Biochemist: Which surface does this 64-residue minibinder cover on its target, a WapI family immunity protein from Bacillales?

Target: MEDVNIIMNTETQCLIVEHLYTVENYLTFNIQVKSGGFAGQSNFCISKEKIGEIIQSLEEAYEKLSGRSQIDDYDSDAHLVIKATRLGKVTVSGQIGGSHQEHSMRFEFTSDQTVLERLINLFNVLIR

Starting binder: MTEIEAAAARFTASEGYEEAIEELREEAPDEYDYLVEKHGEEEGSASFWRRVGVPELARRLRAQ

Predicted complex (target, then binder):
């Protein structure tokens, strides 16, 4: 079973990023989050060029143990922010679903550097 | 390339593309209007196709 889509999955916290399809250099992902007793999912549309920029920012955060990477839906204000700190902690935050839609979910949880490693791996596989 | 991506590419290049977009916008007018307001008419319609049209095409192909 391939688990490249599972970035983090514990009993109380989850980030799953699944590529659905690519059309005209835009990748569409289903992103699922579980945090604080809430769960949500929505689709993100991200251009190949932006994926390249995201990989670069994730790699810099991984190497420097500081900084952030922002992953935005092209079609809404839904987003993820992956922030690294000097203590080896990584904060995952953002919004699932756009504010214009009937439902959306803001969230934040703390994880570790494996989030960065797994996102870098996932995105590199998708653009090669 | 998946079967869905290949079918979407063939359909997007076809003469039926614009009529399919109009049919779908009548079924999801709020999302279409939002995308056109966000991106402008040309890019908003393209984004509507990617976000709404492609999944609907996939659903129809699987139902056959």
């Amino acid at each position: 079973m391939e688990d490249v889509n599972i970035i983090m999955n514990t009993e109380t916290q989850c980030l799953i990023v699944e590529h659905l399809y690519t059309v005209e250099n835009y990748l569409t992902f289903n992103i699922q989050v579980k945090s604080g007793g809430f769960a949500g999912q929505s689709n993100f549309c991200i251009s190949k060029e932006k994926i390249g920029e995201i990989i670069q920012s994730l790699e810099e955060a991984y190497e420097k143990l500081s900084g952030r990477s922002q992953i935005d839906d092209y079609d809404s204000d839904a987003h993820l922010v992956i922030k690294a700190t000097r203590l080896g902690k990584v904060t995952v935050s953002g919004q699932i679903g756009g504010s214009h839609q009937e439902h959306s979910m803001r969230f934040e949880f703390t994880s570790d550097q494996t989030v960065l490693e797994r996102l870098i791996n996932l995105f590199n596989v998708l653009i090669r | 390339m998946t079967e869905i991506e290949a079918a979407a590419a063939r359909f997007t290049a076809s003469e039926g593309y614009e009529e399919a977009i109009e049919e779908l916008r009548e079924e999801a007018p709020d999302e279409y209007d939002y995308l056109v307001e966000k991106h402008g008419e040309e890019e908003g319609s393209a984004s509507f196709w990617r976000r709404v049209g492609v999944p609907e095409l996939a659903r129809r192909l699987r139902a056959q």

Structural biologist: It covers a patch of strands and loops. The binder's helix 4 runs across target Tyr21, Val23, Glu24 and Tyr26 and reaches an acidic loop carrying Asp73, Tyr74 and Asp75. Helix 3 meets that loop and target His100. All structures and binding changes here come from computation, without confirmation by measurement.

Biochemist: With the starting binder as the template, what does Glu5→Arg in helix 1 do?

Structural biologist: It is predicted to be neutral, so the template stays. Glu5 rests against target Tyr21 and Thr22 and hydrogen-bonds to the Thr22 backbone. Arginine gives up these contacts, which suggests they contribute little.

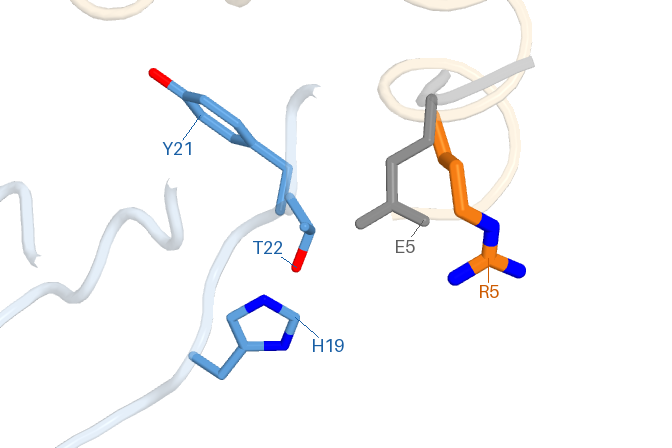
Glu5→Arg near target His19, Tyr21 and Thr22, with the old side chain gray, the new one orange and target residues blue. The close-ups each come from a single predicted structure, whose polar contacts are dashed; the text goes by what most predictions agree on, which may be fewer bonds.

Biochemist: And His39→Lys in helix 3 with Arg51→Gly in helix 4?

Structural biologist: Predicted affinity falls sharply. His39 hydrogen-bonds to target Asp75 and the Tyr74 backbone, while Arg51 forms salt bridges with Asp73 and Asp75 and bonds to the Asn43 backbone. The variant cannot be placed reliably. Glycine cannot replace those bridges, but either mutation could be responsible.

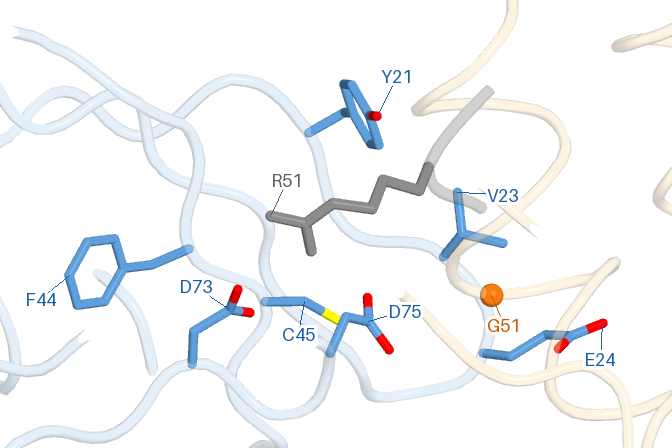
Arg51→Gly, laid onto the template's pose, near target Asp73 and Asp75.

Biochemist: What about Arg50→Phe in helix 4?

Structural biologist: It scores far below the template. Arg50 lies against target Val23 and Tyr26 and pairs with Glu24, while its backbone hydrogen-bonds to Tyr21. The variant's position is uncertain, but a rigid, uncharged ring probably cannot combine nonpolar contact with reaching the acid.

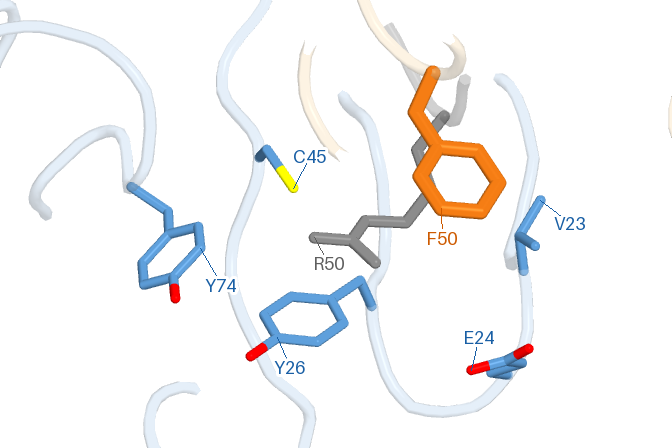
Arg50→Phe near target Val23, Glu24 and Tyr26.

Biochemist: Ile21→Arg in helix 2 with Leu35→Tyr in helix 3?

Structural biologist: The predicted effect is neutral, and neither is kept. Binder position 21 stays off the interface, and Tyr35 meets target Asp75 as leucine does. Nearby shifts may cancel: binder Tyr34 gains a hydrogen bond to the Asp75 backbone, while Glu31 loses its bond to target His100.

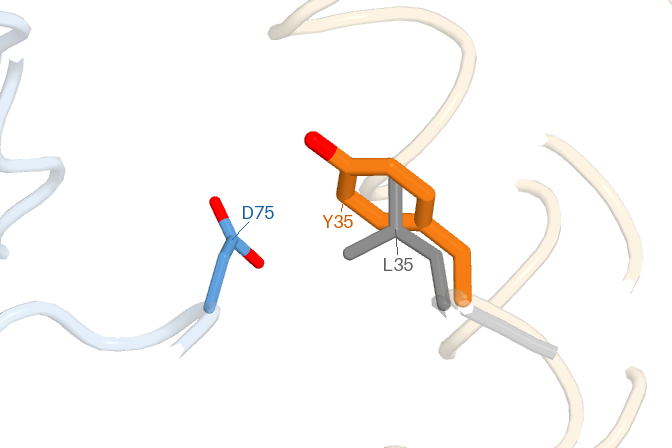
Leu35→Tyr beside target Asp75.

Biochemist: How do Glu41→Pro and Ala46→Arg in helix 4 fare?

Structural biologist: Predicted affinity rises, and this variant becomes the template. Ala46 makes no lasting contact, whereas Arg46 forms a salt bridge with target Glu24, alongside binder Arg50. Position 41 stays clear of the target, though proline might steady the start of the helix. Their contributions cannot be separated.

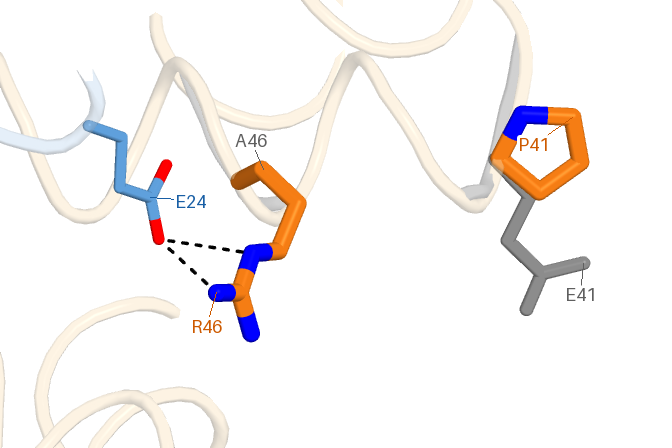
Ala46→Arg and Glu41→Pro, with target Glu24.

Biochemist: With Arg46 present, what does Arg50→Phe do?

Structural biologist: It is again predicted to be strongly deleterious, with no dependable binding geometry. Arg46 apparently cannot stand in for Arg50, which both pairs with target Glu24 and lies along Val23 and Tyr26.

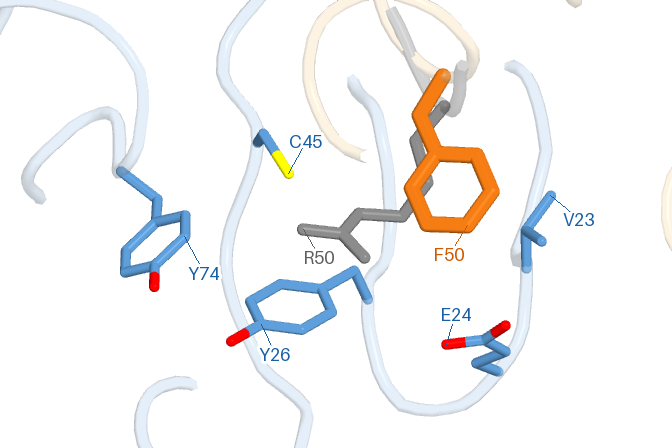
Arg50→Phe among target Val23, Glu24, Tyr26, Cys45 and Tyr74.

Biochemist: And Arg51→Met, Val54→Ile and Pro55→Ala, all in helix 4?

Structural biologist: Together they are computed to be unfavorable. Met51 only grazes target Tyr21 and Asp75, losing arginine's salt bridges and hydrogen bond. Ile54 keeps valine's contacts with target Tyr21 and Val23, but Ala55 loses proline's contact with Tyr21. The missing charge is a plausible cause, though it is not isolated.

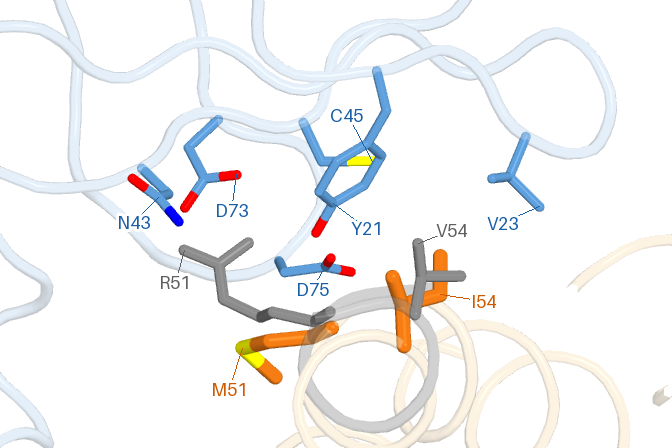
Arg51→Met and Val54→Ile near target Tyr21, Val23, Asp73 and Asp75.

Biochemist: What about Tyr34→Trp in helix 3?

Structural biologist: It scores level with the template and is not retained. Either ring leans on target His100. Tryptophan adds a hydrogen bond to the Asp75 backbone without evident benefit.

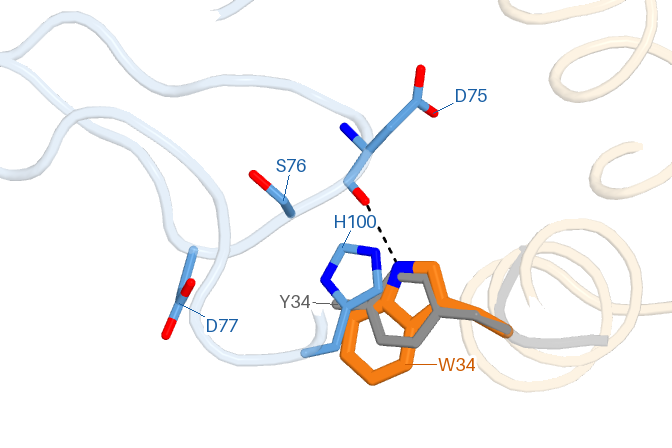
Tyr34→Trp near target Asp75 and His100.

Biochemist: Glu31→Leu, Leu35→Phe and Lys38→Arg, along the same helix?

Structural biologist: Predicted affinity hardly moves, so the template stands. Leu31 trades a hydrogen bond to target His100 for nonpolar contact, and positions 35 and 38 still touch Asp75. Arg38 gains hydrogen bonds to the target backbone at Tyr74 and Ser76, and binder Tyr34 at Asp75, but binder His39 loses its bond to Tyr74.

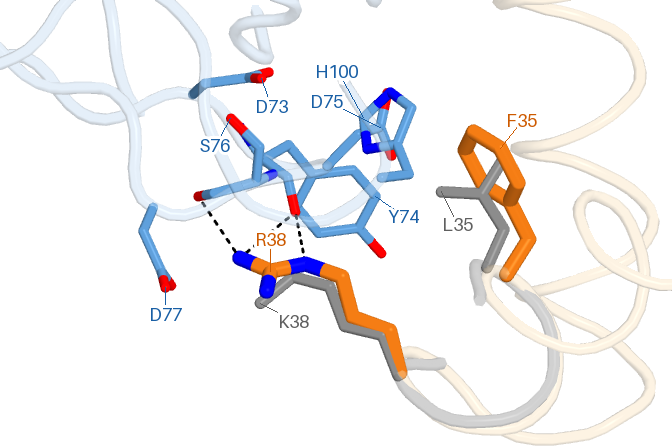
Lys38→Arg and Leu35→Phe near target Tyr74, Asp75 and Ser76.

Biochemist: And Lys38→Pro?

Structural biologist: The predicted effect is negative. Lysine's contact with target Asp75 disappears, as does the bond from binder Glu31 to target His100. Proline lacks a backbone amide hydrogen and may distort helix 3.

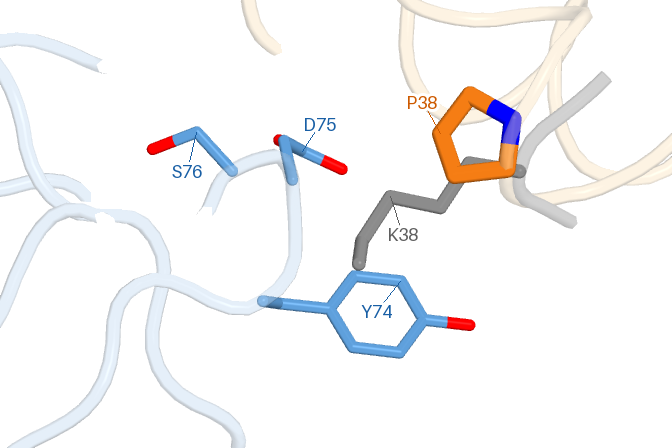
Lys38→Pro beside target Tyr74, Asp75 and Ser76.

Biochemist: What of Gly16→Arg and Glu23→Leu in helix 2, with Ala58→Glu in helix 4?

Structural biologist: The combination is predicted to be beneficial and becomes the template. None of these positions contacts the target steadily, before or after. Binder Arg46 settles against target Glu24 and binder Val54 leaves Val23, which hardly explains the gain. Replacing glycine might stabilize helix 2, but that is conjecture.

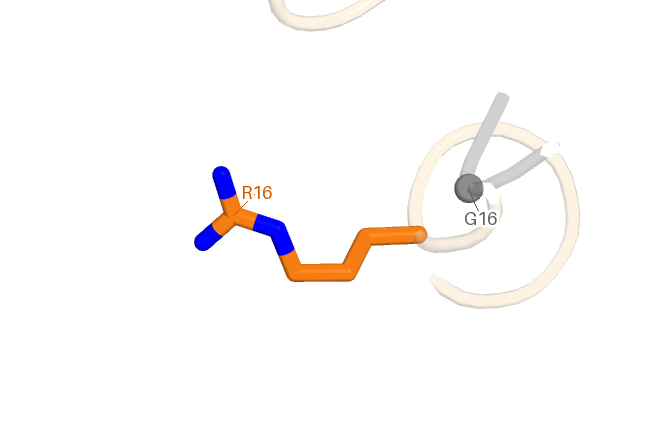
Gly16→Arg, with no target residue close enough to draw.

Biochemist: Leu35→Ile in helix 3?

Structural biologist: It is computed to be neutral, and leucine stays. Isoleucine also touches target Asp75, while binder Ser47 and Val54 pick up contacts with target Tyr74 and Val23, respectively. Position 35 seems tolerant of different bulky side chains.

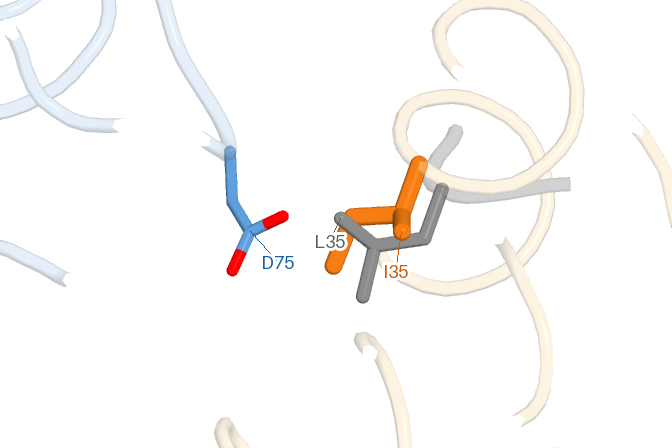
Leu35→Ile beside target Asp75.

Biochemist: How about Ser47→Asp in helix 4?

Structural biologist: Predicted affinity falls steeply. Serine's small hydroxyl hydrogen-bonds to target Asp75. No trustworthy arrangement emerges with aspartate, which would likely press one negative charge against another.

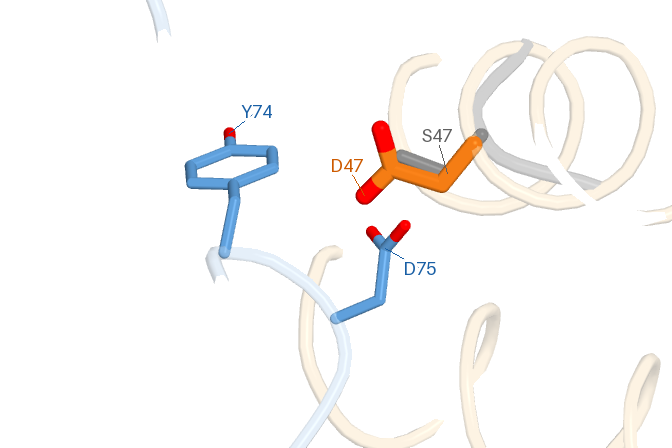
Ser47→Asp near target Tyr74 and Asp75.

Biochemist: And Glu31→Leu by itself, in helix 3?

Structural biologist: It scores far below the template. Leucine cannot make glutamate's hydrogen bond to target His100, and the complex becomes uncertain. Yet earlier variants lose that bond harmlessly, including one carrying Leu31 with Phe35 and Arg38. The surrounding sequence probably matters, since the bond alone does not explain this.

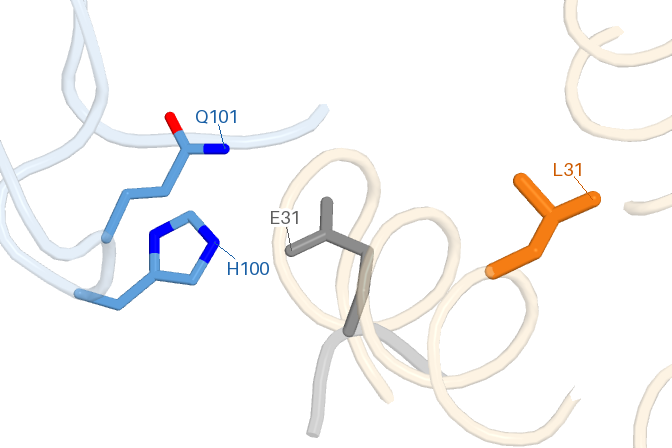
Glu31→Leu, laid onto the template's pose, near target His100 and Gln101.

Biochemist: What does Arg50→Glu do in helix 4?

Structural biologist: It is computed to be highly unfavorable, leaving the binder's placement unresolved. An acid replaces the salt-bridge partner of target Glu24 and presumably repels it, while offering a shorter chain to Val23 and Tyr26.

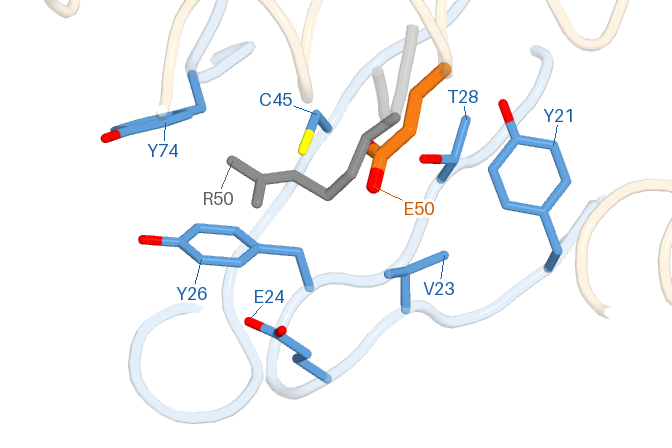
Arg50→Glu near target Val23, Glu24 and Tyr26.

Biochemist: And its neighbor, Trp49→Phe?

Structural biologist: That scores above the template and is kept. Tryptophan has no persistent target contact, and phenylalanine only brushes target Val23. So faint a contact explains little, though the smaller ring may let helix 4 sit better.

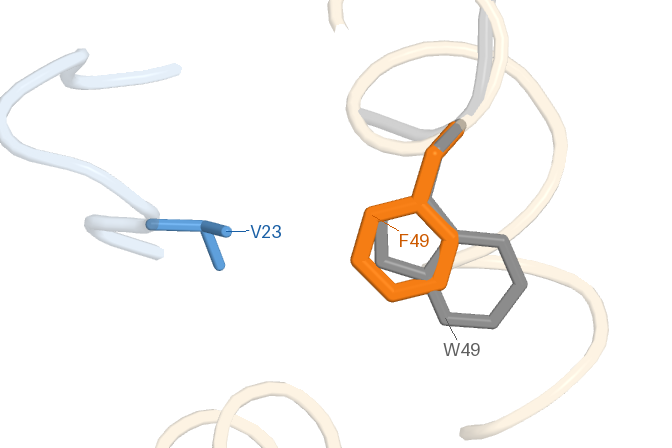
Trp49→Phe beside target Val23.

Biochemist: Which design comes out best overall?

Structural biologist: The one carrying Gly16→Arg, Glu23→Leu, Glu41→Pro, Ala46→Arg, Trp49→Phe and Ala58→Glu. It scores far above the start, and its interface is predicted with confidence.

Final binder: MTEIEAAAARFTASERYEEAIELLREEAPDEYDYLVEKHGPEEGSRSFFRRVGVPELERRLRAQ

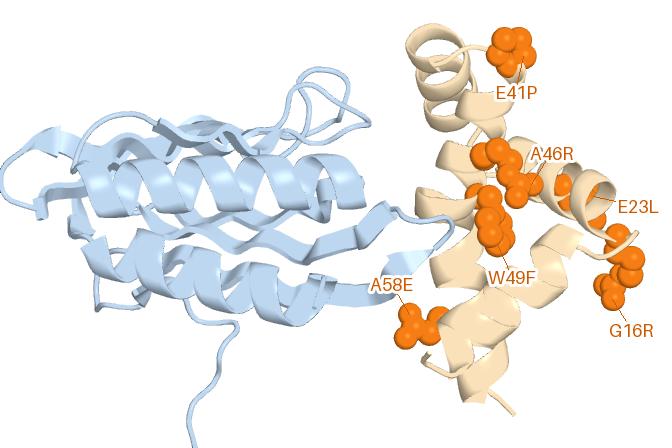
The final complex, with the target pale blue, the binder pale orange and side chains that differ from the start as orange spheres.

Biochemist: So what does this target want from a binder?

Structural biologist: The predictions favor positive charge on helix 4 facing the target's acids: Arg46 and Arg50 at Glu24, and Arg51 at Asp73 and Asp75, with a small hydrogen-bonding Ser47 beside Asp75. Around these, the best design keeps nonpolar Val54 and Pro55 against target Tyr21, polar His39 and Glu43 at Tyr74, and Glu31 at His100. Phenylalanine is preferred to tryptophan at binder position 49, and mutations away from the interface can also help.

Binder positions 5, 34 and 35 accept the replacements tried, and extra hydrogen bonds do not guarantee a gain. The predictions argue against acids at 47 or 50, phenylalanine at 50, proline at 38, leucine at 31 on its own, and combinations that remove Arg51.